The starting design is an antibody Fv set against an RRM domain-containing protein from Lentinula. All structures and effects described here are predictions, and none comes from a measurement.

Target: MRSPTIGTARGKKRKLVINGVEENDVRAVQAVRIWCESFGEVKKFERRDNGSLVVDWRSKNVNDMVCRVQANVFIKGAGSVALSWIQS

Starting design: VH: EVQLVESGGGLVQPGGSLRLSCAASGFDIGVNQMHWVRQAPGKGLEWVAYIIPVIGETSYADSVKGRFTISADTSKNTAYLQMNSLRAEDTAVYYCARPGFPKEPSDSGSVNTGLAYWGQGTLVTVSS VL: DIQMTQSPSSLSASVGDRVTITCRASQSIRYRLAWYQQKPGKAPKLLIYSASYLQSGVPSRFSGSRSGTDFTLTISSLQPEDFATYYCQQRYDEESTFGQGTKVEIK

Modelled complex:
């Protein structure tokens, strides 16, 4: 039986963090979800306790691509948001 | 220091084309959102388009959809606005602009920044 | 489309006056409003973002406030360099609509 340890600790995944989308702004939350889905299949779209959204795509390449955006961006239907990321 | 310099404006006949450039310095346009905003003589400001180059996202005002194309060459740190099928009502000073950074990214009240950086503008005149 | 109704279209004032400019949004945009100053032949300059946050480098005599869909730019004591045209911008909908502008002139 082979050991499953090969490659397990490598390639930590960055997940997008979005600030500026208030929980009770249902239209903006939906607009941000649609925006995220336009880049590929979204695996996780969750709100943290501090109010930020965390987005994780099925493809690591999409996570890496979107997490390269380093600025405050305008998303139609949501307004401007601040983008950052976390690594887990 | 952030700087934006527009160029490519001039006189063109209706139905003609022009390409505007926005040369950026002090930041990487490839990972930022770049905007075009125009102002007709004696009139107010009108948003035209934006691009986020790294993710390939673009958006356009209804008044220019199908006629204008925003693009970027990240190796030259330059954004472009290709304007086709020009009309008299496209006569304006064209500015490129970029959103500001939030003072505190975790403070949702401060995140919705405005356009903090602007070029000097380039004049496009569409006239017979 | 979200319409921004800016008023007044122009006003005359003296150095030292308190000046108030208003924008009303046709529907809720919450705090998603910016204010700009523009002088003839120059690009707009951002003054206020998120309705009430002062942009870095902008004098503290400028302030912004919100009541529902009504937004106010206030200049507490007008200075000679403040004679300009002022624009609001909603930053919520696709078109990012600007108000029509308010020209502040020397009396």
């Amino acid at each position: 039986m082979r050991s499953p340890t090969i490659g397990t600790a490598r390639g930590k995944k960055r997940k997008l963090v979005i600030n500026g989308v208030e929980e009770n702004d249902v239209r903006a939350v939906q607009a941000v979800r649609i925006w995220c889905e336009s880049f590929g299949e979204v695996k996780k779209f969750e709100r943290r306790d501090n109010g930020s959204l965390v987005v994780d795509w099925r493809s690591k390449n999409v996570n890496d691509m979107v997490c390269r955006v380093q600025a405050n961006v305008f998303i139609k239907g949501a307004g401007s948001v601040a983008l950052s990321w976390i690594q887990s | 220091e952030v700087q934006l310099v527009e160029s490519g404006g001039g006189l063109v006949q209706p139905g003609g084309s022009l390409r505007l450039s926005c040369a950026a310095s002090g930041f990487d346009i490839g990972v930022n959102q770049m905007h075009w905003v125009r102002q007709a003589p004696g009139k107010g400001l009108e948003w035209v388009a934006y691009i986020i180059p790294v993710i390939g996202e673009t958006s356009y005002a209804d008044s220019v959809k199908g006629r204008f194309t925003i693009s970027a060459d990240t190796s030259k740190n330059t954004a472009y606005l290709q304007m086709n099928s020009l009309r008299a009502e496209d006569t304006a000073v064209y500015y490129c602009a970029r959103p500001g950074f939030p003072k505190e990214p975790s403070d949702s009240g401060s995140v919705n920044t405005g356009l903090a950086y602007w070029g000097q503008g380039t004049l496009v005149t569409v006239s017979s | 489309d979200i319409q921004m109704t800016q008023s007044p279209s122009s006003l005359s004032a003296s150095v030292g006056d308190r000046v108030t400019i208003t924008c009303r949004a046709s529907q809720s945009i919450r705090y998603r409003l910016a204010w700009y100053q523009q002088k003839p032949g120059k690009a707009p300059k951002l003054l206020i973002y998120s309705a009430s946050y002062l942009q870095s480098g902008v004098p503290s005599r400028f302030s912004g406030s919100r009541s529902g869909t009504d937004f106010t730019l206030t200049i507490s004591s007008l200075q000679p360099e403040d004679f300009a045209t002022y624009y609001c911008q909603q930053r919520y909908d696709e078109e990012s609509t600007f108000g029509q502008g308010t020209k502040v002139e020397i009396k």

Numbering runs sequentially along each chain, and residues without a heavy-chain or light-chain label belong to the target. The heavy-chain CDR-H2 loop rests on Phe39, Val66, Arg68 and Val69, mostly helical residues, and on Phe74 in a strand. CDR-H1 meets Arg68, Gln70 and Phe74, CDR-H3 reaches Asn72, Ser80 and their neighbours, and light-chain CDR-L1 contacts Glu22 and Ala78. Each trial is compared with the baseline, the best design so far.

## Trial 1: Two leucines

Q: Heavy-chain Gln33 lies against Phe74, and heavy-chain Ile52 against Val69. Does changing both to Leu reduce predicted affinity?

A: Yes, sharply. No reliable pose emerges, so contacts cannot explain the loss, and neither edit can be singled out.

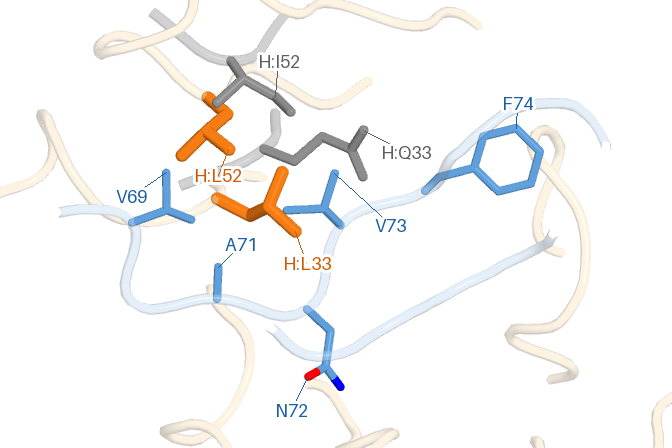
Heavy-chain Gln33 to Leu and Ile52 to Leu near Val69 and Phe74, with old side chains gray, new ones orange and target residues blue. Throughout, dashed lines are the polar contacts of just the one model drawn; the discussion ignores those that don't recur across predictions.

## Trial 2: Two phenylalanines

Q: Heavy-chain Asn112 in CDR-H3 hydrogen-bonds to Ser80, while light-chain Tyr92 in CDR-L3 grazes Phe74 and Gly79. How would you categorise changing both to Phe?

A: Affinity-enhancing in the model, and both edits enter the baseline. Heavy-chain Phe112 only brushes Asn72 and Ser80, but light-chain Phe92 settles on Gly79, and the backbones of light-chain residues 91 and 92 gain hydrogen bonds to Ser80. Closer seating on this strand may help, though the credit cannot be divided between the edits.

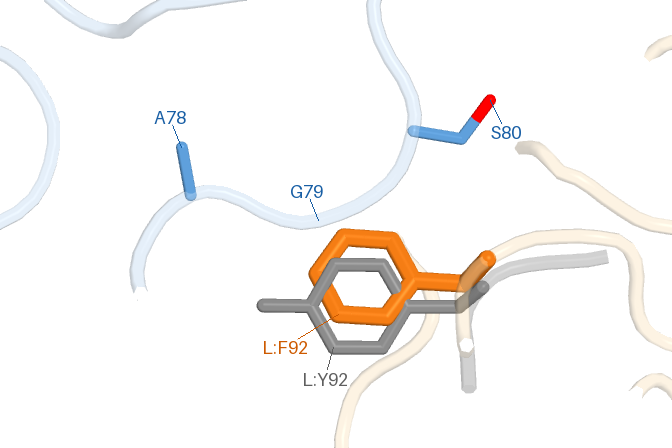
Light-chain Tyr92 to Phe beside Ala78, Gly79 and Ser80, with the old binder overlaid on the new pose.

## Trial 3: Heavy-chain 52

Q: Heavy-chain Ile52 sits against Val69 and Val73. Is Ile52 to Phe predicted to improve on the baseline?

A: No, it is a long step backward, with no dependable pose. This spot may suit the shape of Ile better than that of Phe or Leu.

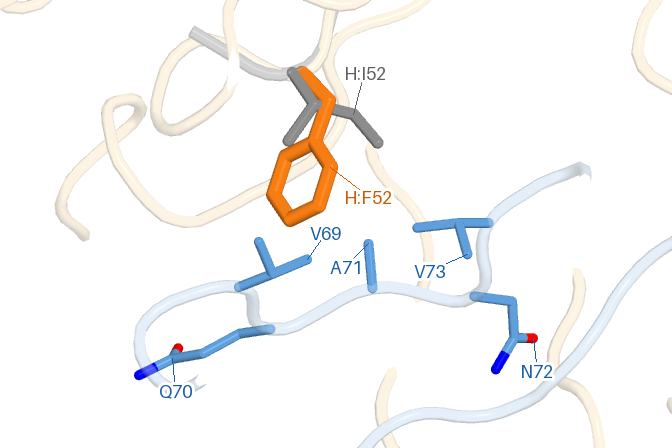
Heavy-chain Ile52 to Phe near Val69 and Val73, with the variant overlaid on the earlier pose.

## Trial 4: Proline and tyrosine

Q: Heavy-chain Ile55 touches Phe39 and Val69, and light-chain Phe92 covers Gly79. Do Ile55 to Pro and Phe92 to Tyr together reduce expected affinity?

A: Yes, greatly, and the binder finds no convincing placement. Proline could distort CDR-H2 and cover less hydrophobic surface, but the return to Tyr may also contribute.

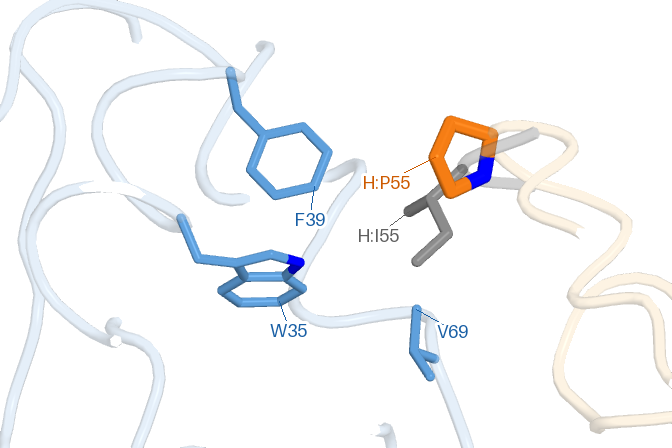
Heavy-chain Ile55 to Pro near Trp35, Phe39 and Val69, with the variant overlaid on the earlier pose.

## Trial 5: Light-chain 92

Q: Light-chain Phe92 rests on Gly79 and bonds backbone to backbone with Ser80. Which category fits Phe92 to Thr?

A: Strongly affinity-reducing, as modelled. Thr barely reaches Phe74 and Gly79, and the backbone bond disappears. Glycine has no side chain, so a flat ring probably covers it in a way Thr cannot.

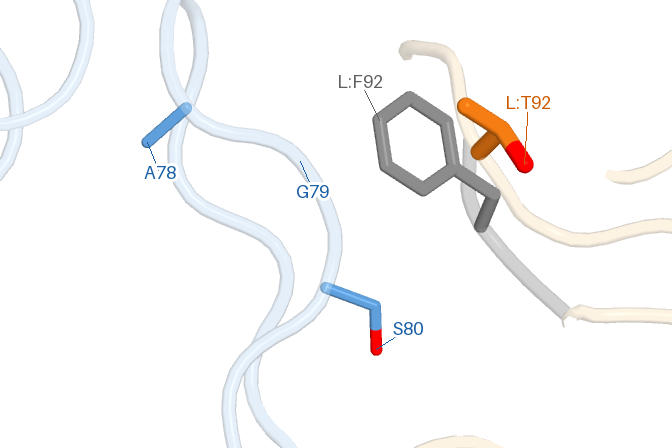
Light-chain Phe92 to Thr beside Ala78, Gly79 and Ser80.

## Trial 6: Heavy-chain 54

Q: Heavy-chain Val54 leans on Arg68 and Val69. Would Val54 to Tyr be a predicted improvement?

A: No, a major setback. Tyr adds a hydrogen bond to Arg68 but leaves Val69, and light-chain Arg30 loses its salt bridge with Glu22. The bulky ring may shift the whole binder.

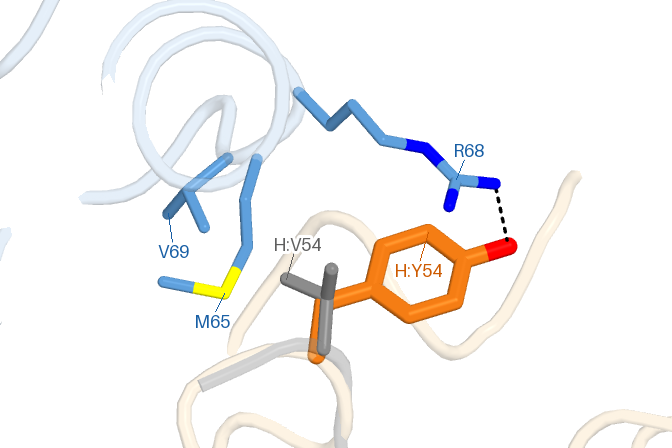
Heavy-chain Val54 to Tyr near Met65, Arg68 and Val69.

## Trial 7: Light-chain 94

Q: Light-chain Glu94 in CDR-L3 lies against Phe74. Does Glu94 to Asp lower computed affinity?

A: No, it raises it, and the edit joins the baseline. Asp keeps the negative charge and the Phe74 contact on a shorter side chain. The contacts do not explain the gain.

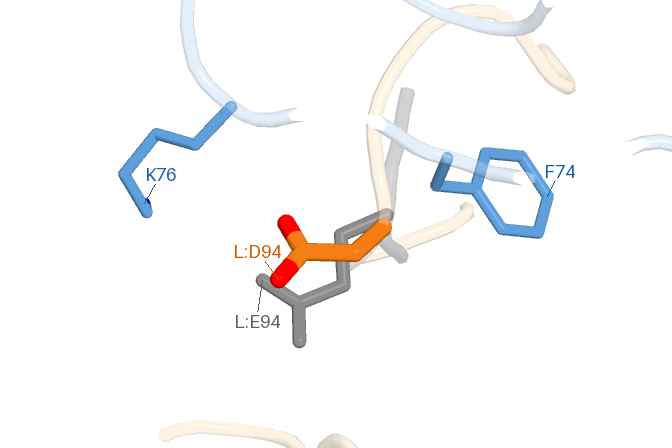
Light-chain Glu94 to Asp beside Phe74 and Lys76.

## Trial 8: Light-chain 91

Q: Light-chain Arg91 touches Phe74, and its backbone bonds to Ser80. How would you classify Arg91 to Phe?

A: Heavily affinity-reducing in the prediction. The backbone bond survives, but the ring moves to Asn72. Heavy-chain contacts with Val69, Gln70 and Phe74 give way to others with Ala71, suggesting that the long, flexible Arg helps keep both chains seated.

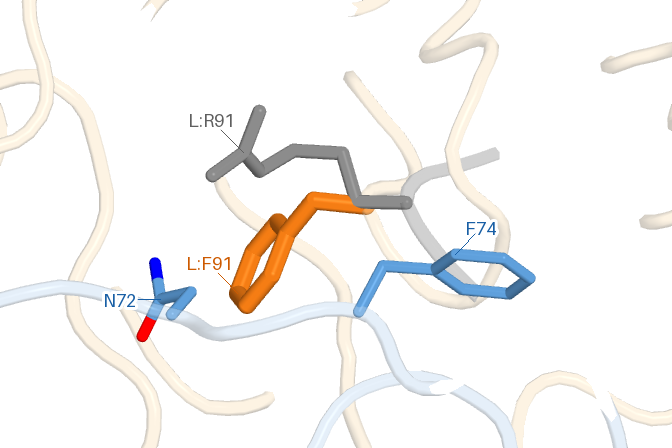
Light-chain Arg91 to Phe near Asn72 and Phe74.

## Trial 9: Tyrosine and leucine

Q: Heavy-chain Phe101 in CDR-H3 skims Gln70, and light-chain Phe92 lies on Gly79. Are Phe101 to Tyr and Phe92 to Leu together expected to beat the baseline?

A: No, they fall far behind. Heavy-chain Tyr101 meets Ala71 and heavy-chain Asp28 gains a salt bridge with Arg68, but CDR-H3 loses contacts with Asn72 and Ala82. Light-chain Leu92 retains a backbone bond to Ser80 yet leaves Gly79. That echoes the Thr variant, although either edit could be responsible.

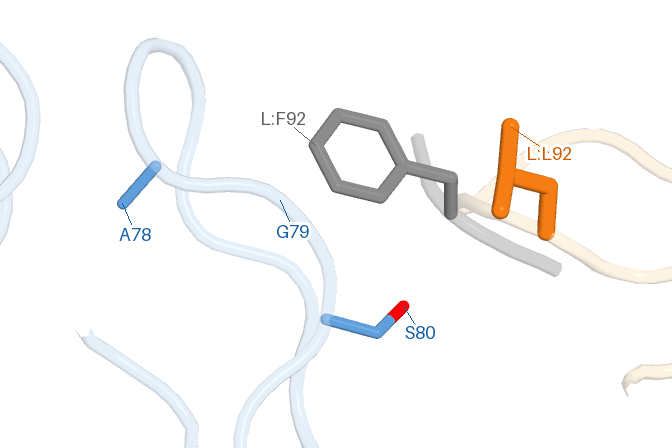
Light-chain Phe92 to Leu beside Ala78, Gly79 and Ser80.

## Trial 10: Heavy-chain 55

Q: Heavy-chain Ile55 nestles among Phe39, Val66 and Val69. Does Ile55 to Leu weaken predicted binding?

A: Yes, substantially. Leu keeps Phe39 and Val69 but misses Val66. Heavy-chain Val54 also comes off Arg68, and light-chain Arg91 off Phe74. Since Leu and Ile are the same size, this patch seems sensitive to where the side chain branches.

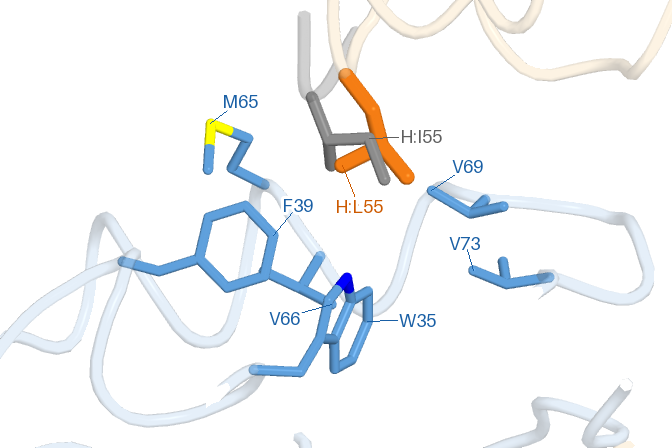
Heavy-chain Ile55 to Leu near Phe39, Val66 and Val69.

## Trial 11: Light-chain 32

Q: Light-chain Arg32 in CDR-L1 hydrogen-bonds to the Gly20 backbone and to both the backbone and side chain of Ser80. Which category fits Arg32 to Gln?

A: Affinity-reducing, as computed. Gln touches Ser80 without those bonds, and CDR-H3 loses contacts with Asn72 and Ala82, despite new heavy-chain contacts with Arg68 and Ala71. Gln probably lacks the reach and donor groups to bridge Gly20 and Ser80.

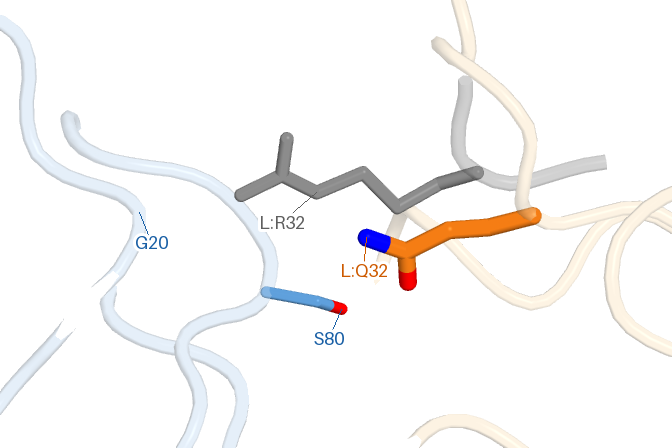
Light-chain Arg32 to Gln near Gly20 and Ser80.

## Trial 12: Neighbours in CDR-H1

Q: Heavy-chain Val31 rests on Arg68 and Gln70, pairing with the latter's backbone, while heavy-chain Asn32 grazes Gln70. Do Val31 to Asp and Asn32 to Tyr together make a predicted improvement?

A: No, a step backward. The backbone bond holds, and heavy-chain Asp31 and Asp28 form salt bridges with Arg68, but heavy-chain Tyr32 hardly engages. Heavy-chain Tyr50 swaps packing on Phe74 for a bond to its backbone, heavy-chain Ile55 leaves Val69, and light-chain Arg32 loses a bond to Ser80. The pair's new polar contacts apparently fail to repay these losses.

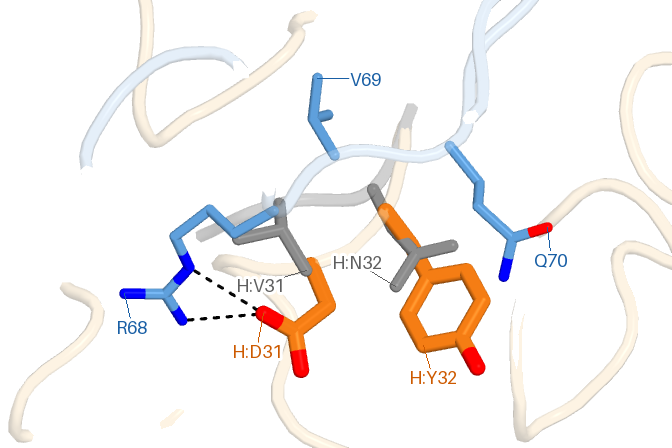
Heavy-chain Val31 to Asp and Asn32 to Tyr near Arg68, Val69 and Gln70, with the old binder overlaid on the new pose.

## Trial 13: Lysine at light-chain 32

Q: Light-chain Arg32 links Gly20 and Ser80. Does Arg32 to Lys reduce modelled affinity?

A: Yes, by a wide margin. Lys bonds only to the Ser80 backbone, so positive charge seems unable to replace arginine's forked set of donors. Why Lys costs more than Gln is unclear from the contacts.

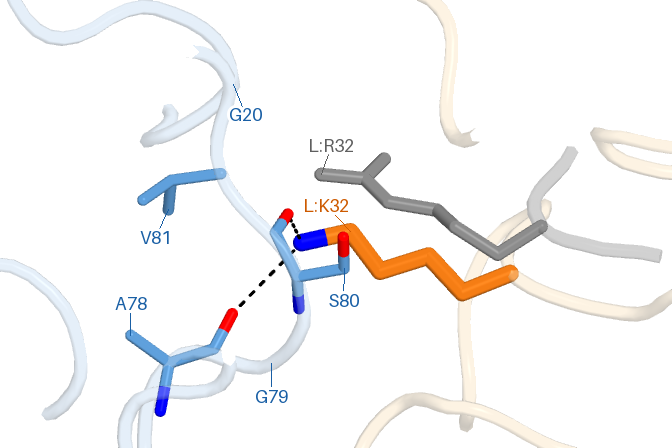
Light-chain Arg32 to Lys near Gly20 and Ser80.

## Trial 14: Threonine and valine

Q: Light-chain Arg32 bonds to Gly20 and Ser80, and light-chain Phe92 contacts Gly79 and Ser80. How would you categorise Arg32 to Thr with Phe92 to Val?

A: Severely affinity-reducing, by prediction. Thr just brushes Ser80 and Val just brushes Phe74, while heavy-chain packing on Phe74, Val81 and Ala82 is lost. Both side chains look too short, though their effects cannot be separated.

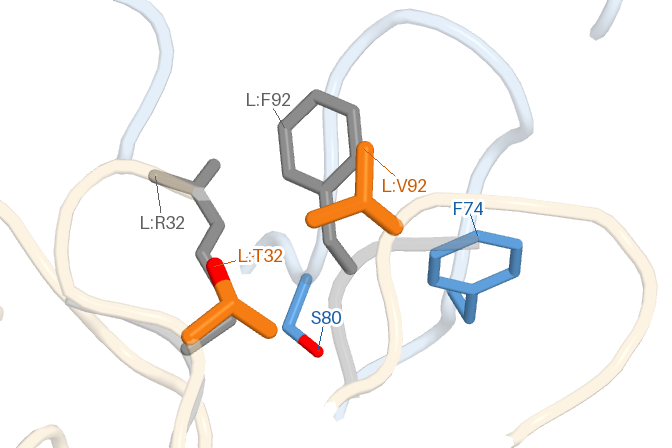
Light-chain Arg32 to Thr and Phe92 to Val near Phe74 and Ser80, with the old binder overlaid on the new pose.

## Trial 15: Tyrosine at light-chain 32

Q: Light-chain Arg32 spans Gly20 and Ser80. Is Arg32 to Tyr expected to improve on the baseline?

A: No, it is much worse. Tyr touches Ser80 and bonds to its backbone, but CDR-H3 loses contacts with Asn72, Val81 and Ala82. Like every replacement here, Tyr misses Gly20, which suggests that the bridge matters.

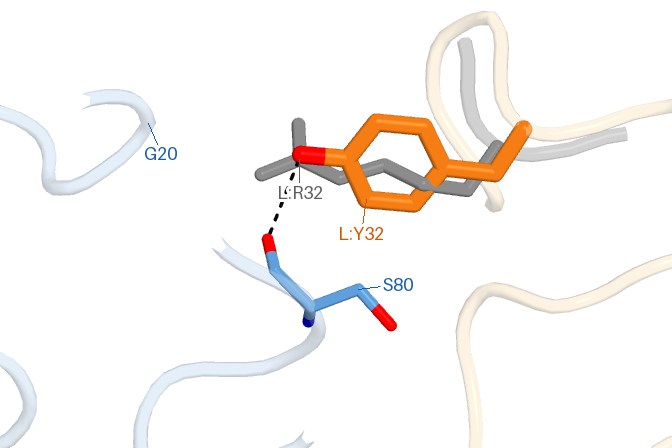
Light-chain Arg32 to Tyr near Gly20 and Ser80.

## The resulting design

The best design comes from trial 7 and carries heavy-chain Asn112 to Phe, light-chain Tyr92 to Phe and light-chain Glu94 to Asp. It has a confidently modelled interface and is predicted to bind far better than the start.

Final design: VH: EVQLVESGGGLVQPGGSLRLSCAASGFDIGVNQMHWVRQAPGKGLEWVAYIIPVIGETSYADSVKGRFTISADTSKNTAYLQMNSLRAEDTAVYYCARPGFPKEPSDSGSVFTGLAYWGQGTLVTVSS VL: DIQMTQSPSSLSASVGDRVTITCRASQSIRYRLAWYQQKPGKAPKLLIYSASYLQSGVPSRFSGSRSGTDFTLTISSLQPEDFATYYCQQRFDDESTFGQGTKVEIK

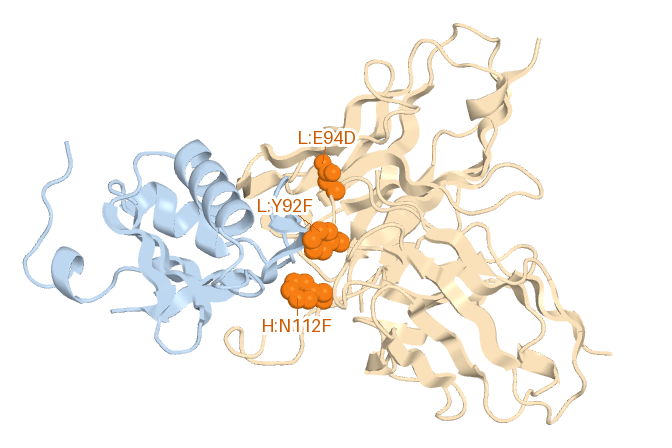
The whole final complex, with the target pale blue, the binder pale orange and side chains that differ from the start as orange spheres.

## What this target wants

Around Gly79 and Ser80, the predictions favor backbone hydrogen bonds from CDR-L3, a flat Phe at light-chain 92, and Arg at light-chain 32 to bridge Ser80 and Gly20. Heavy-chain Phe112 covers Ser80 to Ala82 in the final model, though its benefit is never isolated. Beside Phe74, they favor Arg at light-chain 91 and Asp over Glu at light-chain 94.

On the patch around Phe39, Val66 and Val69, they favor beta-branched hydrophobic residues: heavy-chain Ile52, Val54 and Ile55. They disfavor aromatic rings at heavy-chain 52 and 54 or light-chain 91, even conservative swaps at heavy-chain 55 or light-chain 32, and new bonds to Arg68 that come at the expense of packing on Val69.